# Fitting a nanobody to the ribonuclease P protein component

This site on the ribonuclease P protein component from Pseudomonadota posed a mixed chemical problem. Its strands carried nonpolar side chains, while the surrounding loops were rich in lysine and also held arginine and aspartate. A binder had to accommodate oily and charged groups close together.

The structures and changes in binding described here were all computed, and none was measured.

Target: MVISKKIYHSSYSSIFFDDDSPDLKLKIVVKKKDYSLAVQRNKIKRWIREIFNKNLLNNGYVVVVRSGFLETGFKNISSDFQTALDNFVKGR

Starting nanobody (VHH): QVQLQESGGGLVQAGGSLRLSCAASGYTGIIDLMGWYRQAPGKEREFVAAIWDFGLTLYADSVKGRFTISRDNAKNTVYLQMNSLKPEDTAVYYCAAGDLDPDDMDYWGQGTQVTVSS

The predicted pose of the binder on its target:
Amino acid sequence: MVISKKIYHSSYSSIFFDDDSPDLKLKIVVKKKDYSLAVQRNKIKRWIREIFNKNLLNNGYVVVVRSGFLETGFKNISSDFQTALDNFVKGR
Amino acid sequence: QVQLQESGGGLVQAGGSLRLSCAASGYTGIIDLMGWYRQAPGKEREFVAAIWDFGLTLYADSVKGRFTISRDNAKNTVYLQMNSLKPEDTAVYYCAAGDLDPDDMDYWGQGTQVTVSS
Repeated sequence: MVISKKIYHSSYSSIFFDDDSPDLKLKIVVKKKDYSLAVQRNKIKRWIREIFNKNLLNNGYVVVVRSGFLETGFKNISSDFQTALDNFVKGR
Repeated sequence: QVQLQESGGGLVQAGGSLRLSCAASGYTGIIDLMGWYRQAPGKEREFVAAIWDFGLTLYADSVKGRFTISRDNAKNTVYLQMNSLKPEDTAVYYCAAGDLDPDDMDYWGQGTQVTVSS
């Protein structure tokens, strides 16, 4: 089974491209069950926006975050996301 | 102990429509991700559609534009509206539930048969 919209998957996050809404701004999903403090959720969103802005990417992407995101650290996440985003953009 | 119960399968003529439902029980709170998969005799199970609780949908290319996935979060119930059915859509349709990735679902239903005659 192949899901053509999935860009990235790990224990702490997944990235999708929403073909049905390719013009909608970057959507970042962080649930209270995984991060109960608003300051944590806002920090996660800032990290993800930084990574996507650096790559000049925004519209159509959906990032789903799970526990373990902050603990993985910005440098590691940035590297993981970069590799996946490069592969996705190249293949299109 | 999550249990998924599909319903709505049956026999339909090509060009027709069916609506599948799948209700989950034994889960506390809203299920993050629900989806539909199908398996024809002698073939591997394939992804059909998925929907997250926040509204993102994914579809297999073979059904896009013909099938619509939807859900009722309060009931933990997912639906698949299947229009313009073709004989190639004949399969056992399975409901599944998970949290993050449609390729890694945690719970599966027992399946409901959909048969599309020409």

Numbering runs sequentially along each chain, without an antibody scheme. Every substitution was in the nanobody, and each variant was built from and compared with the current lead, initially the starting design.

## Round 1: D32E

D32E weakened the modelled interaction. In CDR1, Asp32 had formed salt bridges with target Lys31 and Lys33, whereas the glutamate variant could not be placed reliably. Since the charge was preserved, the extra methylene may have put the carboxylate in a poorer position.

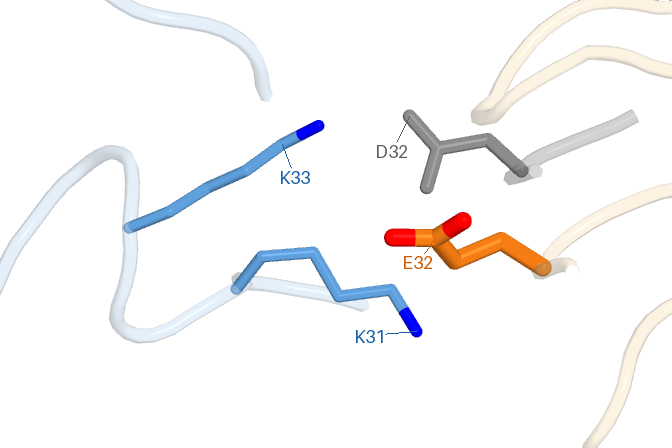
D32E beside target Lys31 and Lys33, with the old side chain gray, the new one orange and target residues blue. Only one of the repeated predictions is pictured each time, with dashes for its possible hydrogen bonds; the description keeps to bonds found in a majority of the models.

## Round 2: L58E + L100T

L58E + L100T ranked lower. Leu58 in CDR2 had rested against target Ile3, Lys5 and Phe16, and Leu100 in CDR3 against target His9, Ser14, Val64 and Arg66. No dependable binding mode emerged. Both substitutions traded nonpolar surface for polar groups, and either could have been responsible.

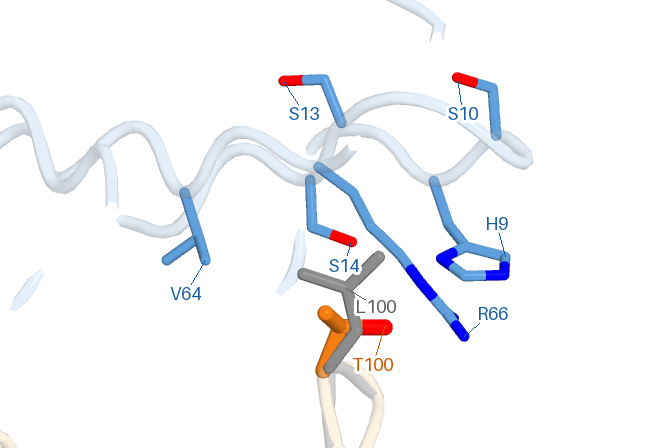
L100T laid onto the earlier pose, near target His9, Ser14, Val64 and Arg66.

## Round 3: L56N

L56N was predicted to destabilize the complex. Leu56 in CDR2 had lain against target Phe16, Asp18 and Val62, and with asparagine the docking became uncertain. A polar amide probably made a poor cover for the phenylalanine and valine.

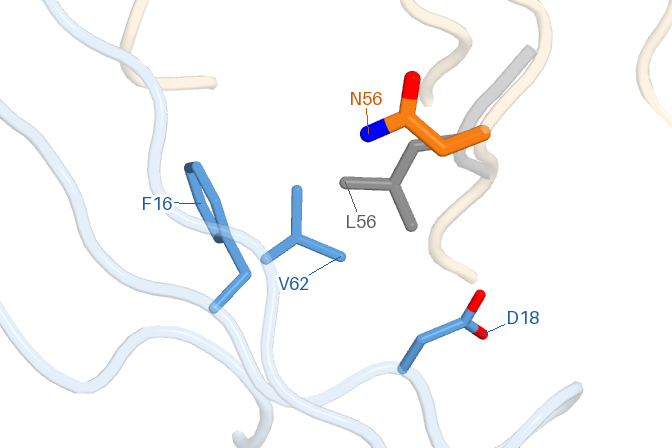
L56N overlaid on the earlier pose, with target Phe16, Asp18 and Val62.

## Round 4: D32A

With D32A, the modelled interaction got weaker. Alanine removed the carboxylate that had paired with target Lys31 and Lys33, and the variant had no trustworthy pose. Together with D32E, this suggested that both the charge and the short reach of aspartate mattered.

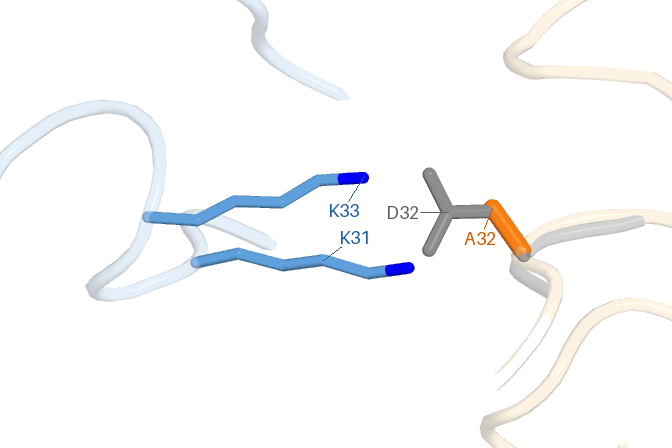
D32A set on the earlier pose, beside target Lys31 and Lys33.

## Round 5: D99N + L100F

D99N + L100F ranked higher and became the current lead. In CDR3, Asn99 gave up the aspartate's salt bridge with target Arg66 and only grazed that residue and Lys33. Phe100 kept the leucine's partners and also reached target Tyr12 and Ser13, while the binder's Asp101 gained a hydrogen bond to target Ser14. Broader packing may have outweighed the lost ion pair, but the substitutions were not tested separately.

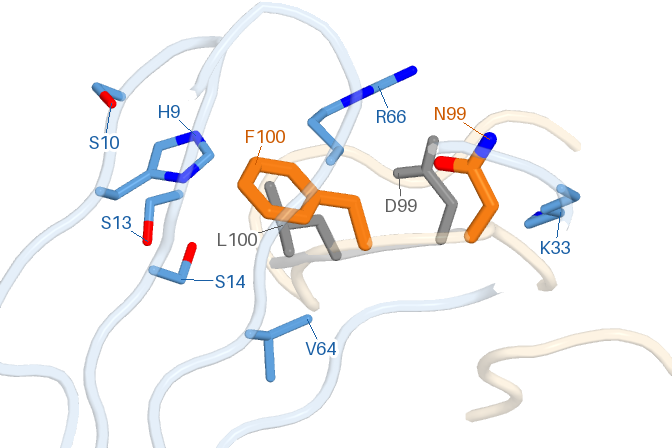
L100F and D99N among target His9, Ser13, Ser14, Lys33, Val64 and Arg66.

## Round 6: F54R + L56R + F100L

F54R + L56R + F100L ranked far lower, and the complex could not be modelled with confidence. Phe54 in CDR2 had covered target Lys27, Val29 and Val62, with Leu56 alongside on Asp18 and Val62. Arginines there would bring positive charge onto valines and near a lysine, a plausible penalty. The effect of shrinking Phe100, which had spanned target His9 to Arg66, could not be separated.

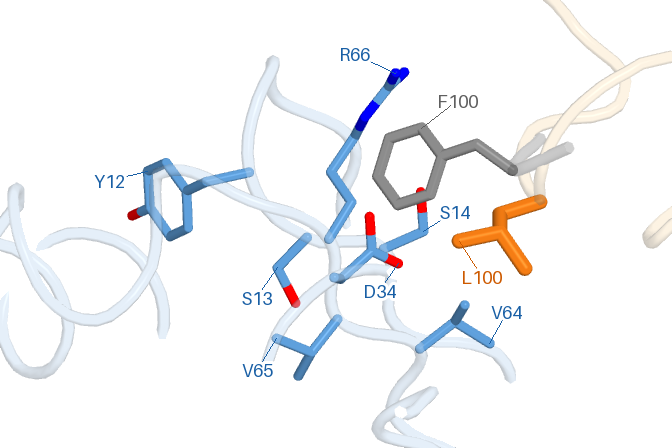
F100L superimposed on the earlier pose, near target Tyr12, Ser13, Ser14, Val64 and Arg66.

## Round 7: F100T + P102L

The modelled interaction became much weaker with F100T + P102L, and no reliable arrangement was found. Threonine offered little of the surface that Phe100 had spread over target Ser14, Val64 and their neighbours. Pro102 had touched target Ile3 and Phe16, and replacing it may also have loosened CDR3.

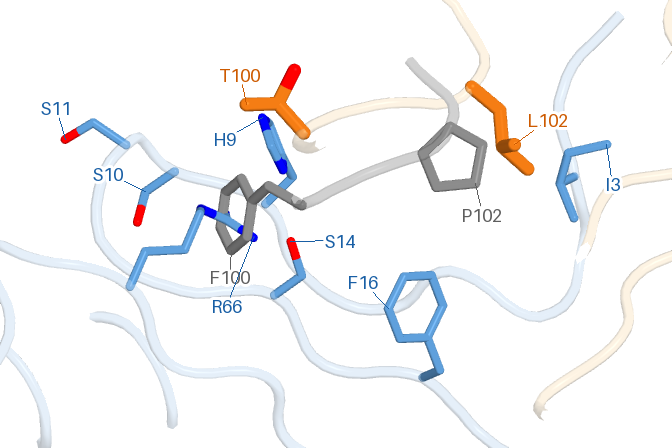
F100T and P102L with target Ile3, His9, Ser14, Phe16 and Arg66.

## Round 8: N99K + P102D

N99K + P102D was predicted to make the complex less stable. Lys99 only brushed target Lys33, while Asp102 exchanged the proline's contacts with target Ile3 and Phe16 for a salt bridge to Lys6. The binder's Phe100 also lost target His9 and Ser13, and framework Tyr37 lost target Met1. The new ion pair apparently did not repay the lost packing.

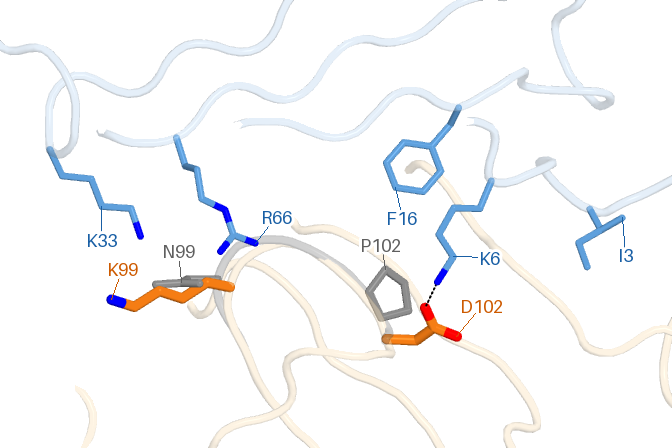
P102D and N99K near target Ile3, Lys6, Phe16, Lys33 and Arg66.

## Round 9: N99Y + F100N

N99Y + F100N ranked much lower, leaving the pose unresolved. Asn99 had made little contact, whereas Phe100 had lain across a broad patch including target Val64 and Arg66. Replacing that ring with a small amide seemed the likelier cause, although the bulky Tyr99 could have contributed.

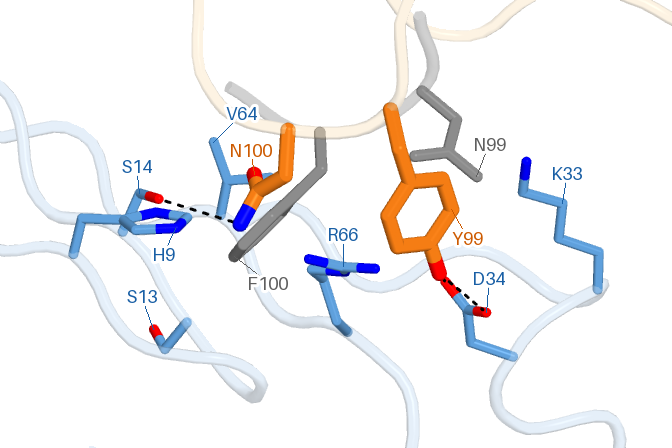
F100N and N99Y with target His9, Ser14, Lys33, Asp34, Val64 and Arg66.

## Round 10: L58I + D101E + D103P

L58I + D101E + D103P left the modelled interaction about the same, so the current lead stayed. Ile58 kept target Phe16 but lost Ile3. In CDR3, Glu101 retained the hydrogen bond to target His9 but lost the one to Ser14, and neither it nor Pro103 preserved the aspartates' salt bridges with Lys6. The pose shifted, shedding further contacts with target Met1, Ile3 and Val62. These losses did not explain the unchanged ranking.

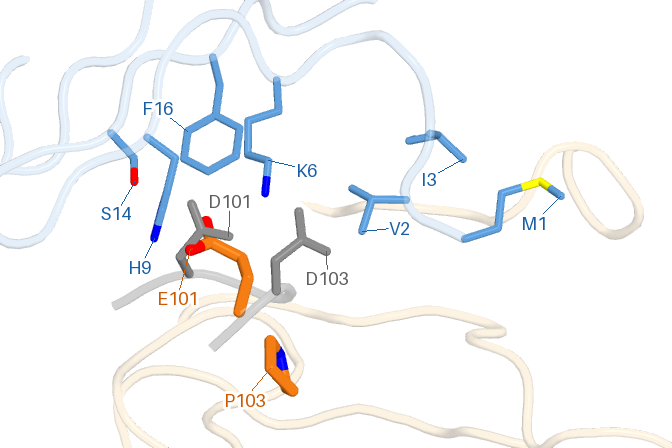
D101E and D103P near target Ile3, Lys6, His9, Ser14 and Phe16.

## Round 11: D32G + F54L + D101E

A large destabilization was predicted for D32G + F54L + D101E, with no credible docking. Glycine removed the charge facing target Lys31 and Lys33, leucine offered less cover for target Val29 and Val62, and glutamate lengthened the side chain paired with target Lys6. Because D101E had appeared in a neutral combination, suspicion fell more on the other substitutions.

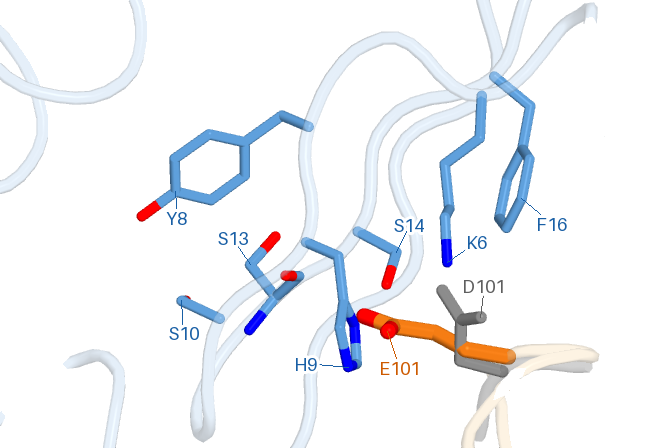
D101E laid onto the earlier pose, with target Lys6, His9 and Ser14.

## Round 12: N99R

N99R strengthened the modelled interaction and was carried forward. Where asparagine had made only glancing contacts, Arg99 lay along target Lys33 and formed a salt bridge with target Asp34. The binder's Asp104 also gained a salt bridge with target Arg66. These pairings apparently outweighed the like charge of Lys33. Lysine in round 8 had made no such bridge to Asp34, so arginine's reach and geometry may have mattered.

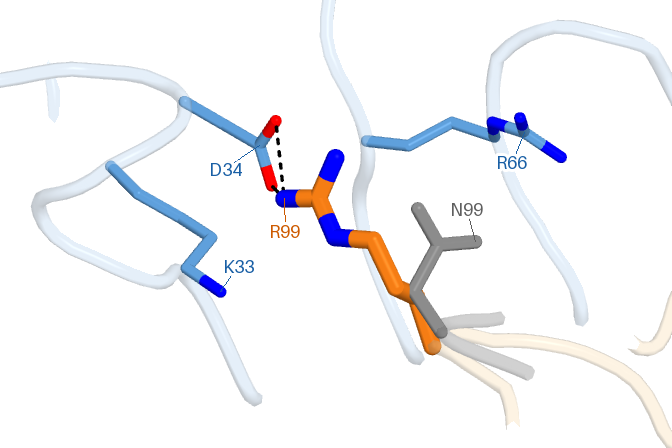
N99R beside target Lys33, Asp34 and Arg66.

## Round 13: D53S + R99N

D53S + R99N ranked far lower and gave no convincing pose. Serine removed the salt bridge from Asp53 in CDR2 to target Lys31, and asparagine removed the one from Arg99 to target Asp34. Asn99 had supported a defined complex before, which suggested that losing Asp53 added to the cost.

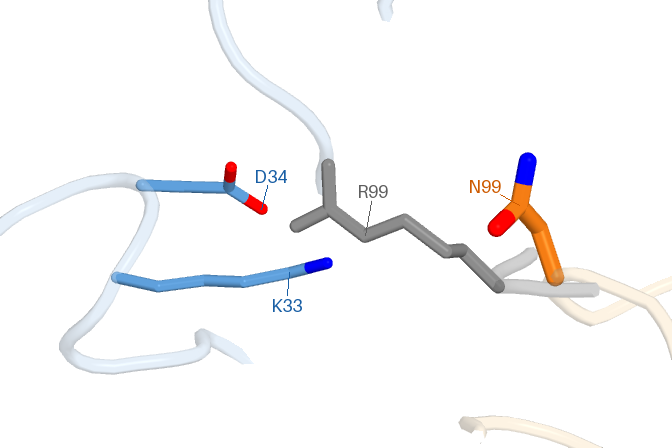
R99N next to target Lys33 and Asp34.

## Round 14: Y27A + L56F + F100L

Y27A + L56F + F100L was predicted to stabilize the complex greatly and became the current lead. In CDR1, Ala27 gave up the tyrosine's hydrogen bond to target Lys33. Phe56 met the same target residues as leucine had, Phe16, Asp18 and Val62, perhaps covering them more fully. Leu100 touched target Ser13, Ser14, Val64 and Arg66, where the ring had most recently touched Val64, Val65 and Arg66.

Framework Lys64 gained a salt bridge with target Asp20, and the binder's Asp101 settled against target Lys6 while losing its hydrogen bond to His9. No single substitution could be credited.

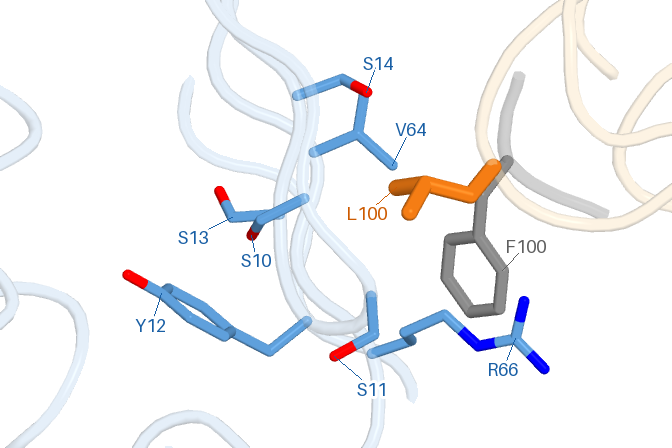
F100L among target Ser13, Ser14, Val64 and Arg66.

## Round 15: L100Y + D101K + P102L

With L100Y + D101K + P102L, the modelled interaction weakened sharply and the placement became unreliable. Asp101 had paired with target Lys6 and hydrogen bonded to Ser14, so lysine there probably turned attraction into repulsion. A larger, more polar residue by target Val64 and the loss of proline against Ile3 and Phe16 may have added to the penalty.

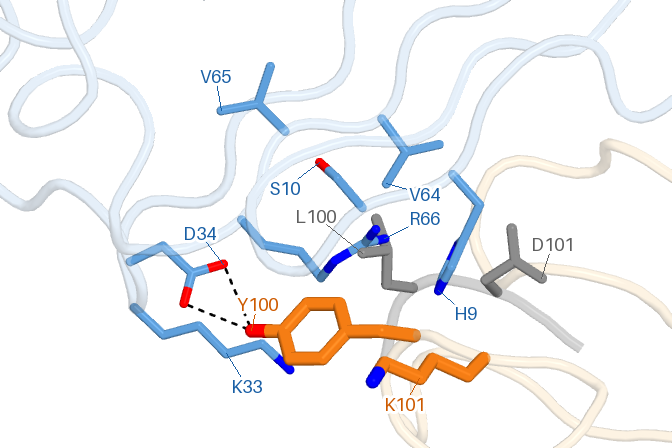
L100Y and D101K with target His9, Ser10, Val64 and Arg66.

## Round 16: F56Y

F56Y ranked far lower. Tyr56 still contacted target Phe16, Asp18 and Val62, and the binder's Asp101 merely switched its hydrogen bond from target Ser14 to His9. The contacts did not explain so large a drop. One possibility was that the hydroxyl lost water without gaining a partner, consistent with the poor showing of asparagine here.

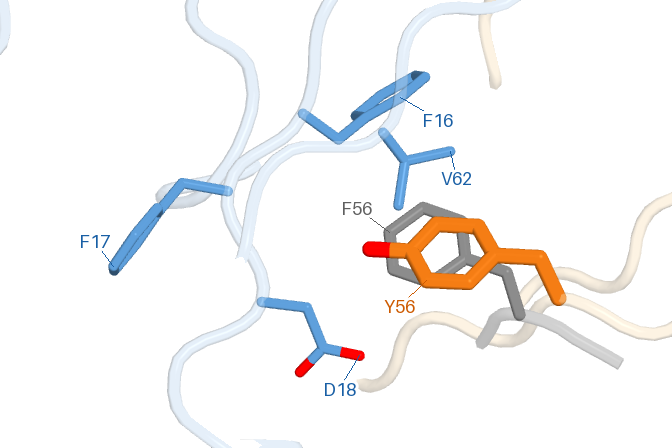
F56Y against target Phe16, Asp18 and Val62.

## Round 17: D53L + F54I + D103T

D53L + F54I + D103T was predicted to be strongly destabilizing, and no pose could be trusted. It removed the carboxylates paired with target Lys31 and Lys6, and replaced the flat ring over target Lys27, Val29, Val62 and Val64 with a branched side chain. Charge and shape may both have contributed.

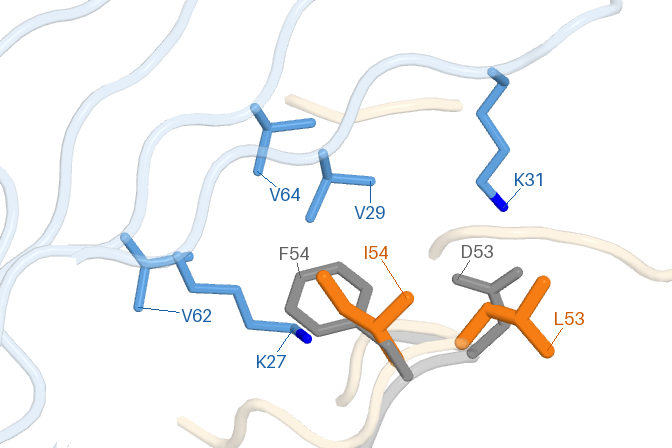
F54I and D53L overlaid on the earlier pose, near target Lys27, Val29, Lys31, Val62 and Val64.

## Round 18: F56L + L58R + L100E

The modelled interaction was much weaker for F56L + L58R + L100E, whose binding mode remained uncertain. Position 56 lost its ring beside target Phe16 and Val62, while charges replaced the leucines on target Phe16 and Val64. Target Arg66 was a possible partner for Glu100, but burying charge against nonpolar residues probably cost more than any pairing returned.

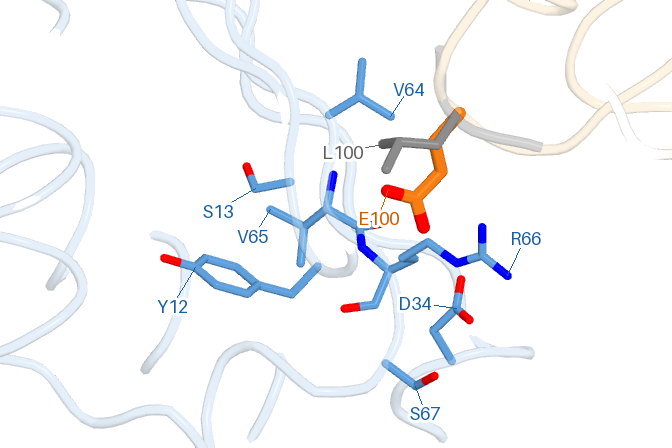
L100E set on the earlier pose, with target Ser13, Val64, Val65 and Arg66.

## Round 19: W52I + F54Y

W52I + F54Y ranked much lower, without a dependable model of the complex. Trp52 in CDR2 had leaned on target Phe16, and isoleucine offered a smaller surface. Tyr54 added a hydroxyl to a ring that had sat over target Val29, Val62 and Val64. Either could have spoiled the fit.

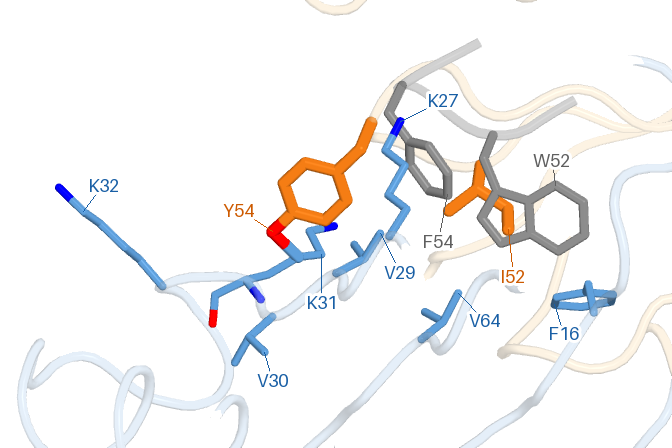
F54Y and W52I near target Phe16, Lys27, Val29 and Val64.

## The resulting design

The best design was the lead from round 14, which ranked far higher than the start and had a confidently predicted interface. Its net substitutions were Y27A + L56F + D99R, with position 100 back at leucine.

Final nanobody: QVQLQESGGGLVQAGGSLRLSCAASGATGIIDLMGWYRQAPGKEREFVAAIWDFGFTLYADSVKGRFTISRDNAKNTVYLQMNSLKPEDTAVYYCAAGRLDPDDMDYWGQGTQVTVSS

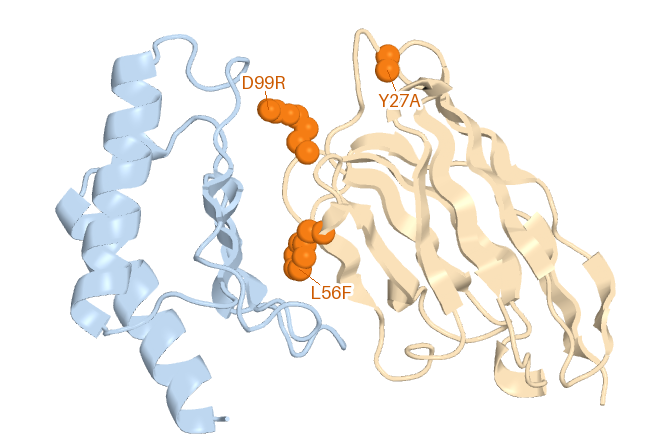
The whole final complex, with the target pale blue, the binder pale orange and side chains that differ from the start as orange spheres.

## What this target wants from a binder

The predictions favored a nonpolar centre. The binder's Trp52, Phe54, Phe56 and Leu58 covered the target surface around Phe16, Val29, Val62 and Val64, while Pro102 and framework Phe47 met target Ile3. Position 100 suited leucine or phenylalanine. The clearest evidence came from position 56, where asparagine and tyrosine each ranked lower on their own.

Around that centre, the predictions favored matched charges: binder Asp32 for target Lys31 and Lys33, Asp53 for Lys31, and Arg99 for Asp34. Binder Lys64 also paired with target Asp20, and Asp101 and Asp103 with target Lys6, although one variant lost the Lys6 bridges without falling in rank.

The predictions argued against polar or charged groups on the nonpolar patch, even an added hydroxyl, and against lengthening or removing the side chain of Asp32. Variants that replaced Phe54 or Pro102, or put lysine at 101, also ranked lower, though always alongside other substitutions, so those cautions were less certain.